User: The target is the arsenate reductase ArsC from Sulfurimonas aquatica: MNVNKKVLLLCSDNSSLSIIAQAILTKYLSEIDFFSGATKKSKKIDANVIKSLSSHLLWRDEYNSKVYDQNPDINYDLVITLCDKSSKECPKSLSKSTQIQIEYDVPTKNSLSEIEQIIKEMKMELIPIVRNELSE
The starting nanobody is: DVQLVESGGGLVQPGGSLRLSCAASGDISSIVLTGWYRQAPGKQRELVATILSNGDAIYADSVKGRFTISRDNAKNTVYLQMNSLRPEDTAVYYCNAIVRVTRTLLGSYWGQGTLVTVSS
Where do they meet?

Reply: The site spans ArsC's Q99–Y104 strand and a helical face running from S113 to E133. Structures and changes in binding are all computed here, never measured. Numbering is sequential along each chain, rather than by an antibody scheme.

User: The first variant swaps the nanobody's T50→A and L106→F. In CDR2, T50 hydrogen-bonds to the backbone of ArsC's M124; in CDR3, L106 rests on ArsC's I100. What happens?

Reply: It is predicted to bind worse, so the parent sequence stays. No reliable pose emerges. Alanine lacks threonine's hydroxyl, but either swap could be responsible.

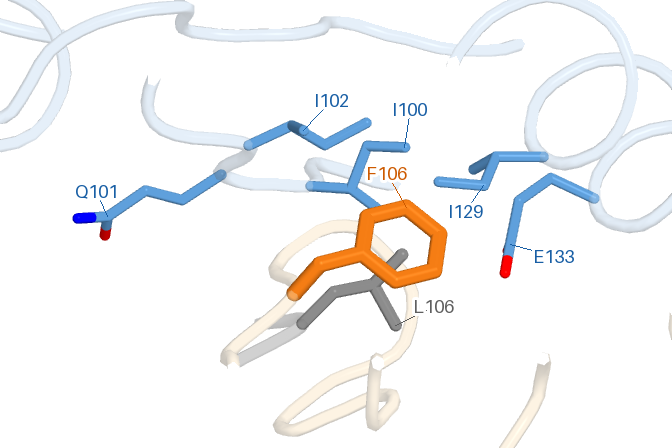
L106→F, overlaid on the parent's pose near ArsC's I100 and I102, with the old side chain gray, the new orange and target residues blue. Here and below, any dashes link polar atoms that lie close in one sampled model; the text goes by what most predictions agree on, which may be fewer bonds.

User: What about S108→H in CDR3? The serine has no lasting contact with ArsC.

Reply: A large predicted gain makes this the parent sequence. Histidine only grazes ArsC's K85, E103 and E125, but the nanobody's Y37 and R45 now engage the target's E121, and its I98 meets E125. The benefit may come from reseating the wider interface.

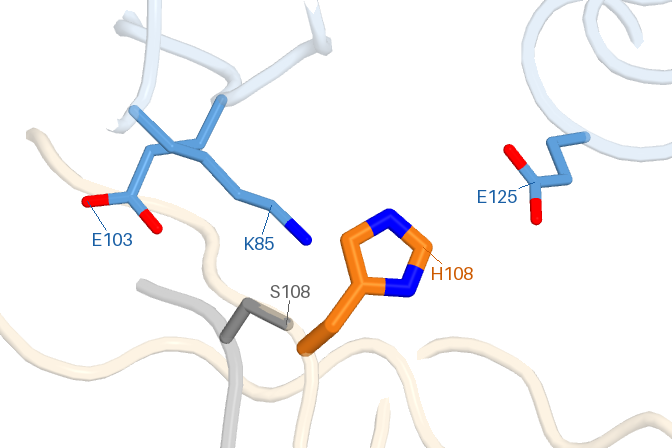
S108→H beside ArsC's K85, E103 and E125.

User: Next come L33→Y and L105→V. CDR1's L33 lies against ArsC's E125 and P128, and CDR3's L105 against Q101.

Reply: The variant underperforms badly in silico and is dropped. Tyrosine trades E125 for I129, valine hardly reaches Q101, and the nanobody's R45 loses a salt bridge to ArsC's D105. Either size change may disturb the fit.

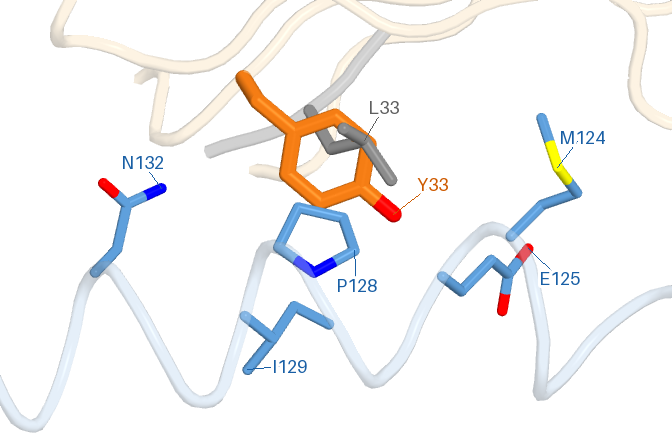
L33→Y near ArsC's E125, P128 and I129.

User: And L105→N with L106→I? L105 touches ArsC's Q101, while L106 now pairs backbones with Q101 and nestles against I102 and I129.

Reply: The predicted loss is large. Asparagine merely brushes Q99, and isoleucine moves to I100 and E133 without the backbone bond, suggesting that CDR3 slips along the strand.

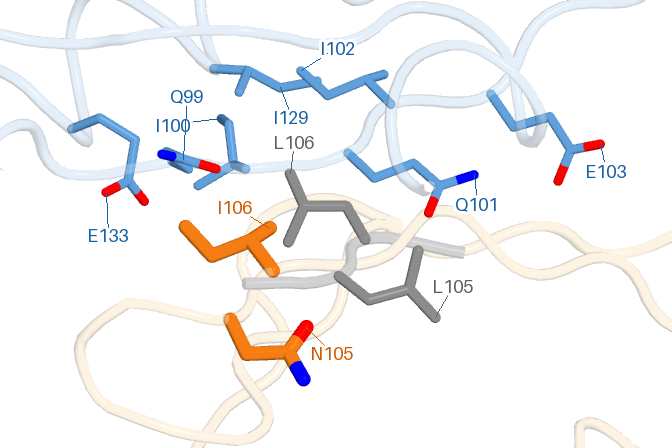
L105→N and L106→I along ArsC's Q99–E103.

User: How about T50→I and R100→Q? T50 bonds to ArsC's M124, and CDR3's R100 forms a salt bridge with E133.

Reply: This pair is predicted to bind much worse. Isoleucine still touches M124 but cannot hydrogen-bond through its side chain, and neutral glutamine finds no steady partner. Either lost polar link could matter.

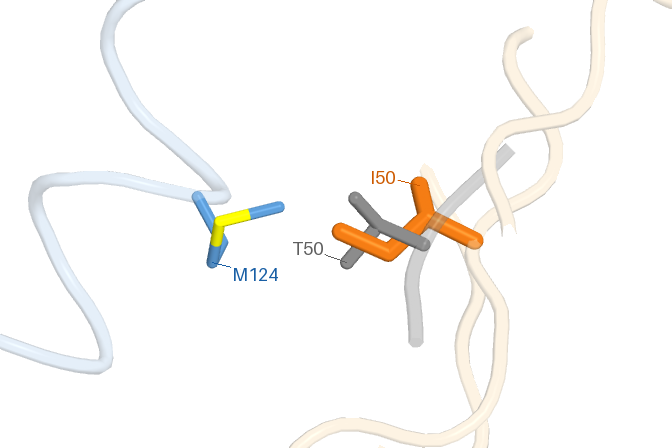
T50→I beside ArsC's M124.

User: What does L106→I do alone, given leucine's hold on ArsC's Q101, I102 and I129?

Reply: It brings a large predicted loss, with no dependable pose. Branching next to the backbone may fit poorly in this parent's CDR3.

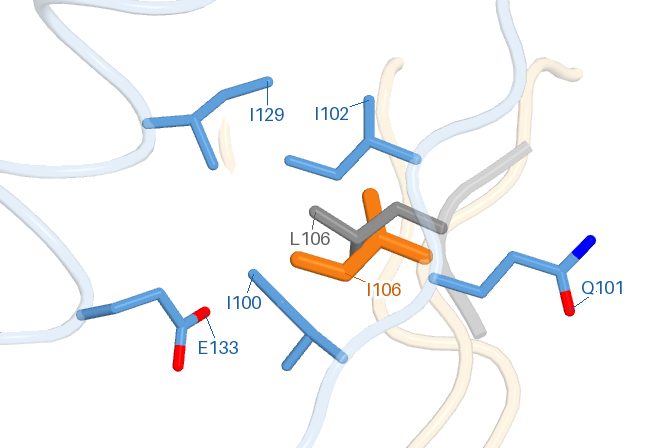
L106→I near ArsC's Q101, I102 and I129.

User: Now V32→S and L105→S? CDR1's V32 sits against ArsC's N132, and L105 against Q101.

Reply: In silico, the variant falls far below the parent. The serines only skim I129 and Q101, respectively, probably offering too little nonpolar surface.

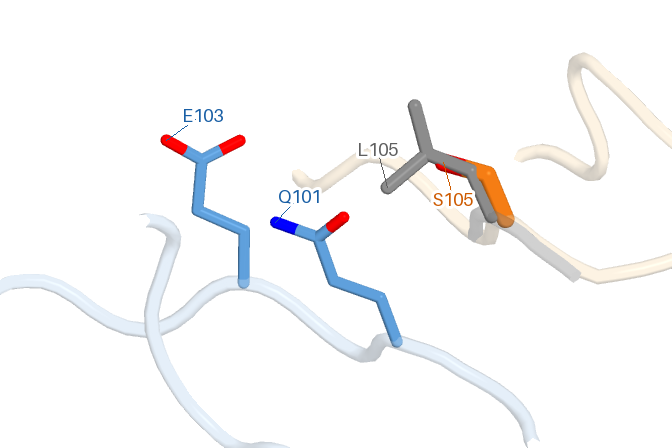
L105→S near ArsC's Q101 and E103.

User: Then Y59→H and G107→K? CDR2's Y59 just grazes ArsC's M124, as CDR3's G107 does E103.

Reply: This variant is predicted to bind better and becomes the parent sequence. Histidine's contact stays marginal, while lysine lies against E103. A long, positive side chain plausibly suits that acidic neighbor, though neither swap is tested alone.

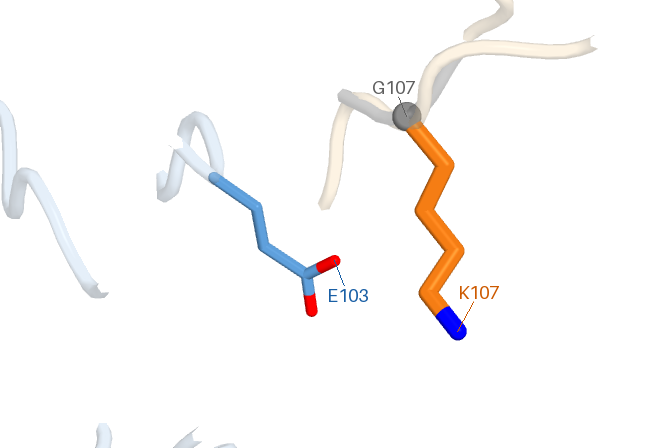
G107→K beside ArsC's E103.

User: What of V32→I, L52→N and R100→Y? V32 now lightly touches ArsC's I129 and N132, CDR2's L52 covers P128, and R100 pairs with E133.

Reply: Predicted binding is essentially unchanged, and the parent stays. Isoleucine sits more firmly on I129 and N132, asparagine lets go of P128, and tyrosine contacts I100 and hydrogen-bonds to E133. Gains and losses may cancel.

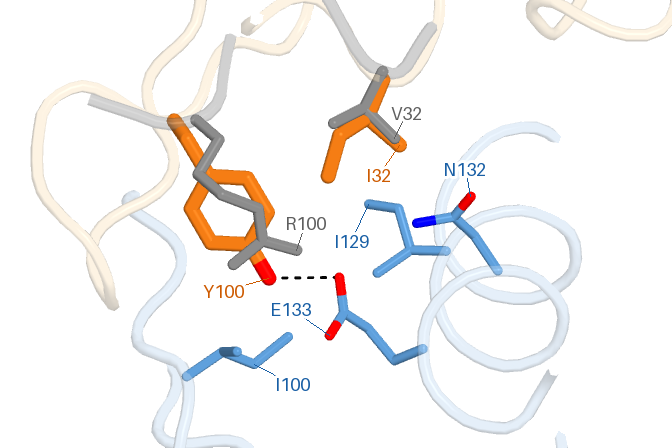
V32→I and R100→Y near ArsC's I100, I129, N132 and E133.

User: And T34→D, I58→D and I98→F? CDR1's T34 has no regular partner, CDR2's I58 touches ArsC's M124 and P128, and CDR3's I98 touches E125 and I129.

Reply: The trio outperforms the parent in silico and replaces it. D34 remains unengaged and D58 keeps only M124, but F98 adds ArsC's I102 and Y104. The nanobody's N96 also gains a hydrogen bond to E125. The ring spanning strand and helix is a likely contributor, though its effect isn't isolated.

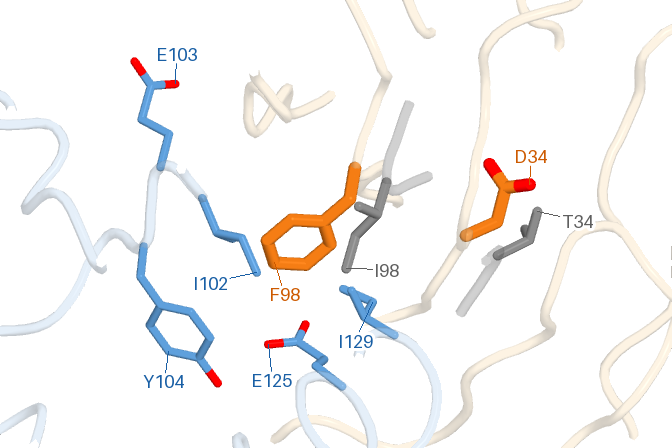
T34→D and I98→F, with ArsC's I102, Y104, E125 and I129.

User: Next are V32→T, H59→L and L106→F. V32 brushes ArsC's I129 and N132, and H59 brushes M124. L106 now touches I100 and I102 and pairs backbones with Q101 and E103.

Reply: Predicted binding is far worse. T32 and L59 have no stable contacts. F106 keeps the backbone bonds but exchanges I100 for I129, while the nanobody's L33 loses P128 and I129. The ring may crowd CDR1 off the helix.

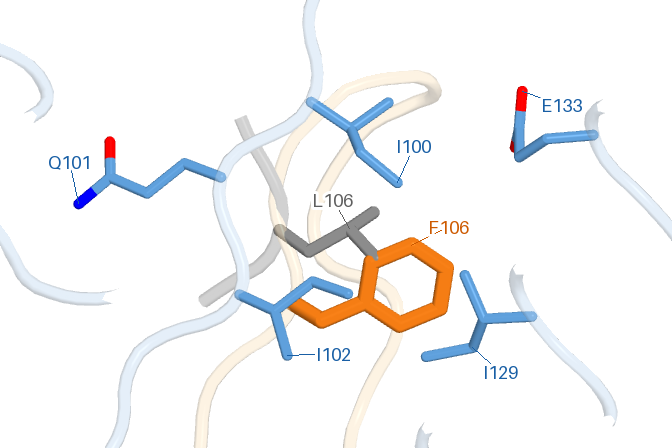
L106→F among ArsC's I100, I102 and I129.

User: What about T104→S, L106→I and H108→Q? CDR3's T104 touches ArsC's Q99 and pairs backbones with Q101. L106 holds the strand as before, and H108 lies on E103, its backbone bonding to K85 and E103.

Reply: The prediction is about level, so the parent remains. All three keep backbone bonds to the strand, and glutamine adds one to D105's backbone, though the Q99, I100 and K85 contacts go. Isoleucine's effect at 106 thus seems to depend on its surroundings.

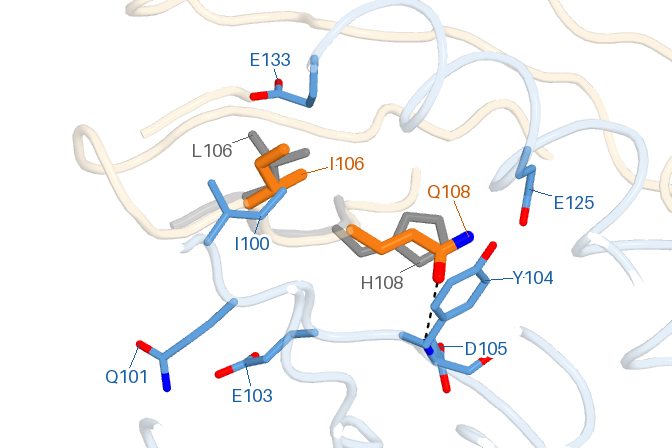
L106→I and H108→Q along ArsC's I100, Q101, E103 and D105.

User: And L52→F, D58→E and L106→M? L52 rests on ArsC's P128, D58 on M124, and L106 on I100 and I102.

Reply: A large predicted loss follows. The pose shifts: F52 scarcely meets M124, E58 disengages, and M106 swaps I100 for I129. The nanobody's L33 again loses P128 and I129, perhaps displaced by the longer side chains.

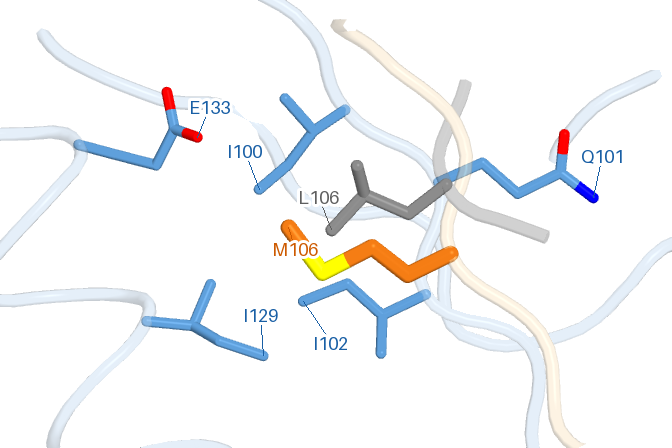
L106→M near ArsC's I100, I102 and I129.

User: How do V32→F and T104→R fare? V32 grazes ArsC's I129 and N132; T104 touches Q99 and bonds to Q101.

Reply: They underperform heavily in silico. Phenylalanine spreads over P128, I129 and N132, and arginine keeps the backbone bond but leaves Q99. The nanobody's T50 loses its bond to M124, so the added bulk may unseat neighboring contacts.

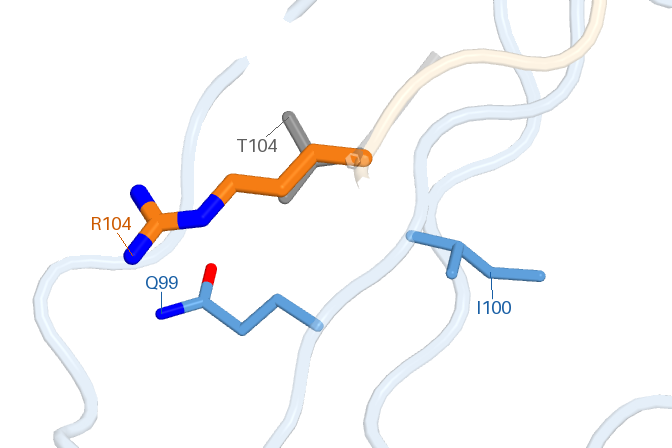
T104→R near ArsC's Q99 and I100.

User: And L33→D with F98→L? L33 covers ArsC's E125, P128 and I129, while F98 spans I102, Y104, E125 and I129.

Reply: The variant is predicted to bind far worse. Aspartate puts negative charge beside E125, and leucine retains only I129. Repulsion and lost packing probably both contribute.

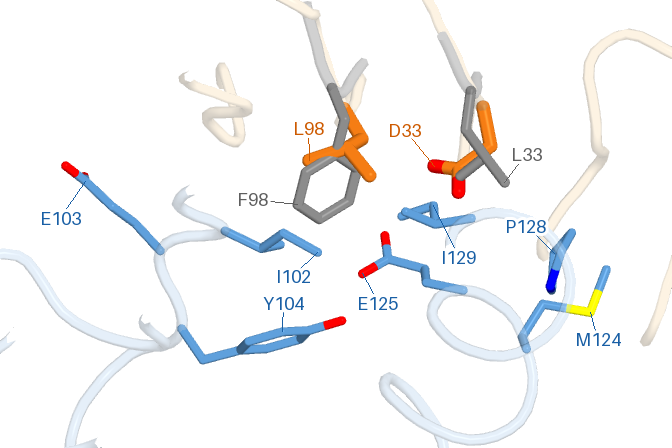
L33→D and F98→L near ArsC's I102, Y104, E125 and I129.

User: Which design comes out best, and what does this target want?

Reply: The best carries T34→D, I58→D, Y59→H, I98→F, G107→K and S108→H, and is predicted to bind far better than the start: DVQLVESGGGLVQPGGSLRLSCAASGDISSIVLDGWYRQAPGKQRELVATILSNGDADHADSVKGRFTISRDNAKNTVYLQMNSLRPEDTAVYYCNAFVRVTRTLLKHYWGQGTLVTVSS

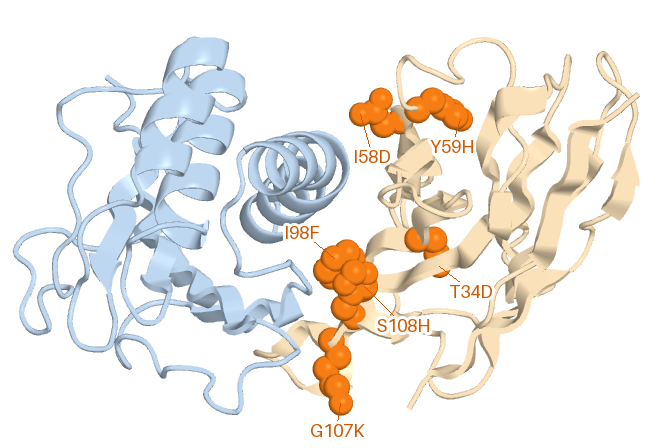
The final complex, with ArsC pale blue, the nanobody pale orange and changed side chains as orange spheres.

The predictions favor a CDR3 that pairs backbones with ArsC's Q101 and E103, with leucines at 105 and 106, and lysine and histidine at 107 and 108 beside E103. They also favor an aromatic ring at 98 between strand and helix.

On the helix, they favor nanobody leucines at 33 and 52 over ArsC's P128, and threonine at 50 bonding to M124's backbone. The target's glutamates suit polar or positive partners: the nanobody's Y37 and N96 for E125, R45 for E121, and R100, or possibly tyrosine, for E133.

Most swaps come in groups, so the warnings are tentative: avoid negative charge at nanobody position 33, smaller residues at 105, phenylalanine or methionine at 106, and losing the hydroxyl at 50.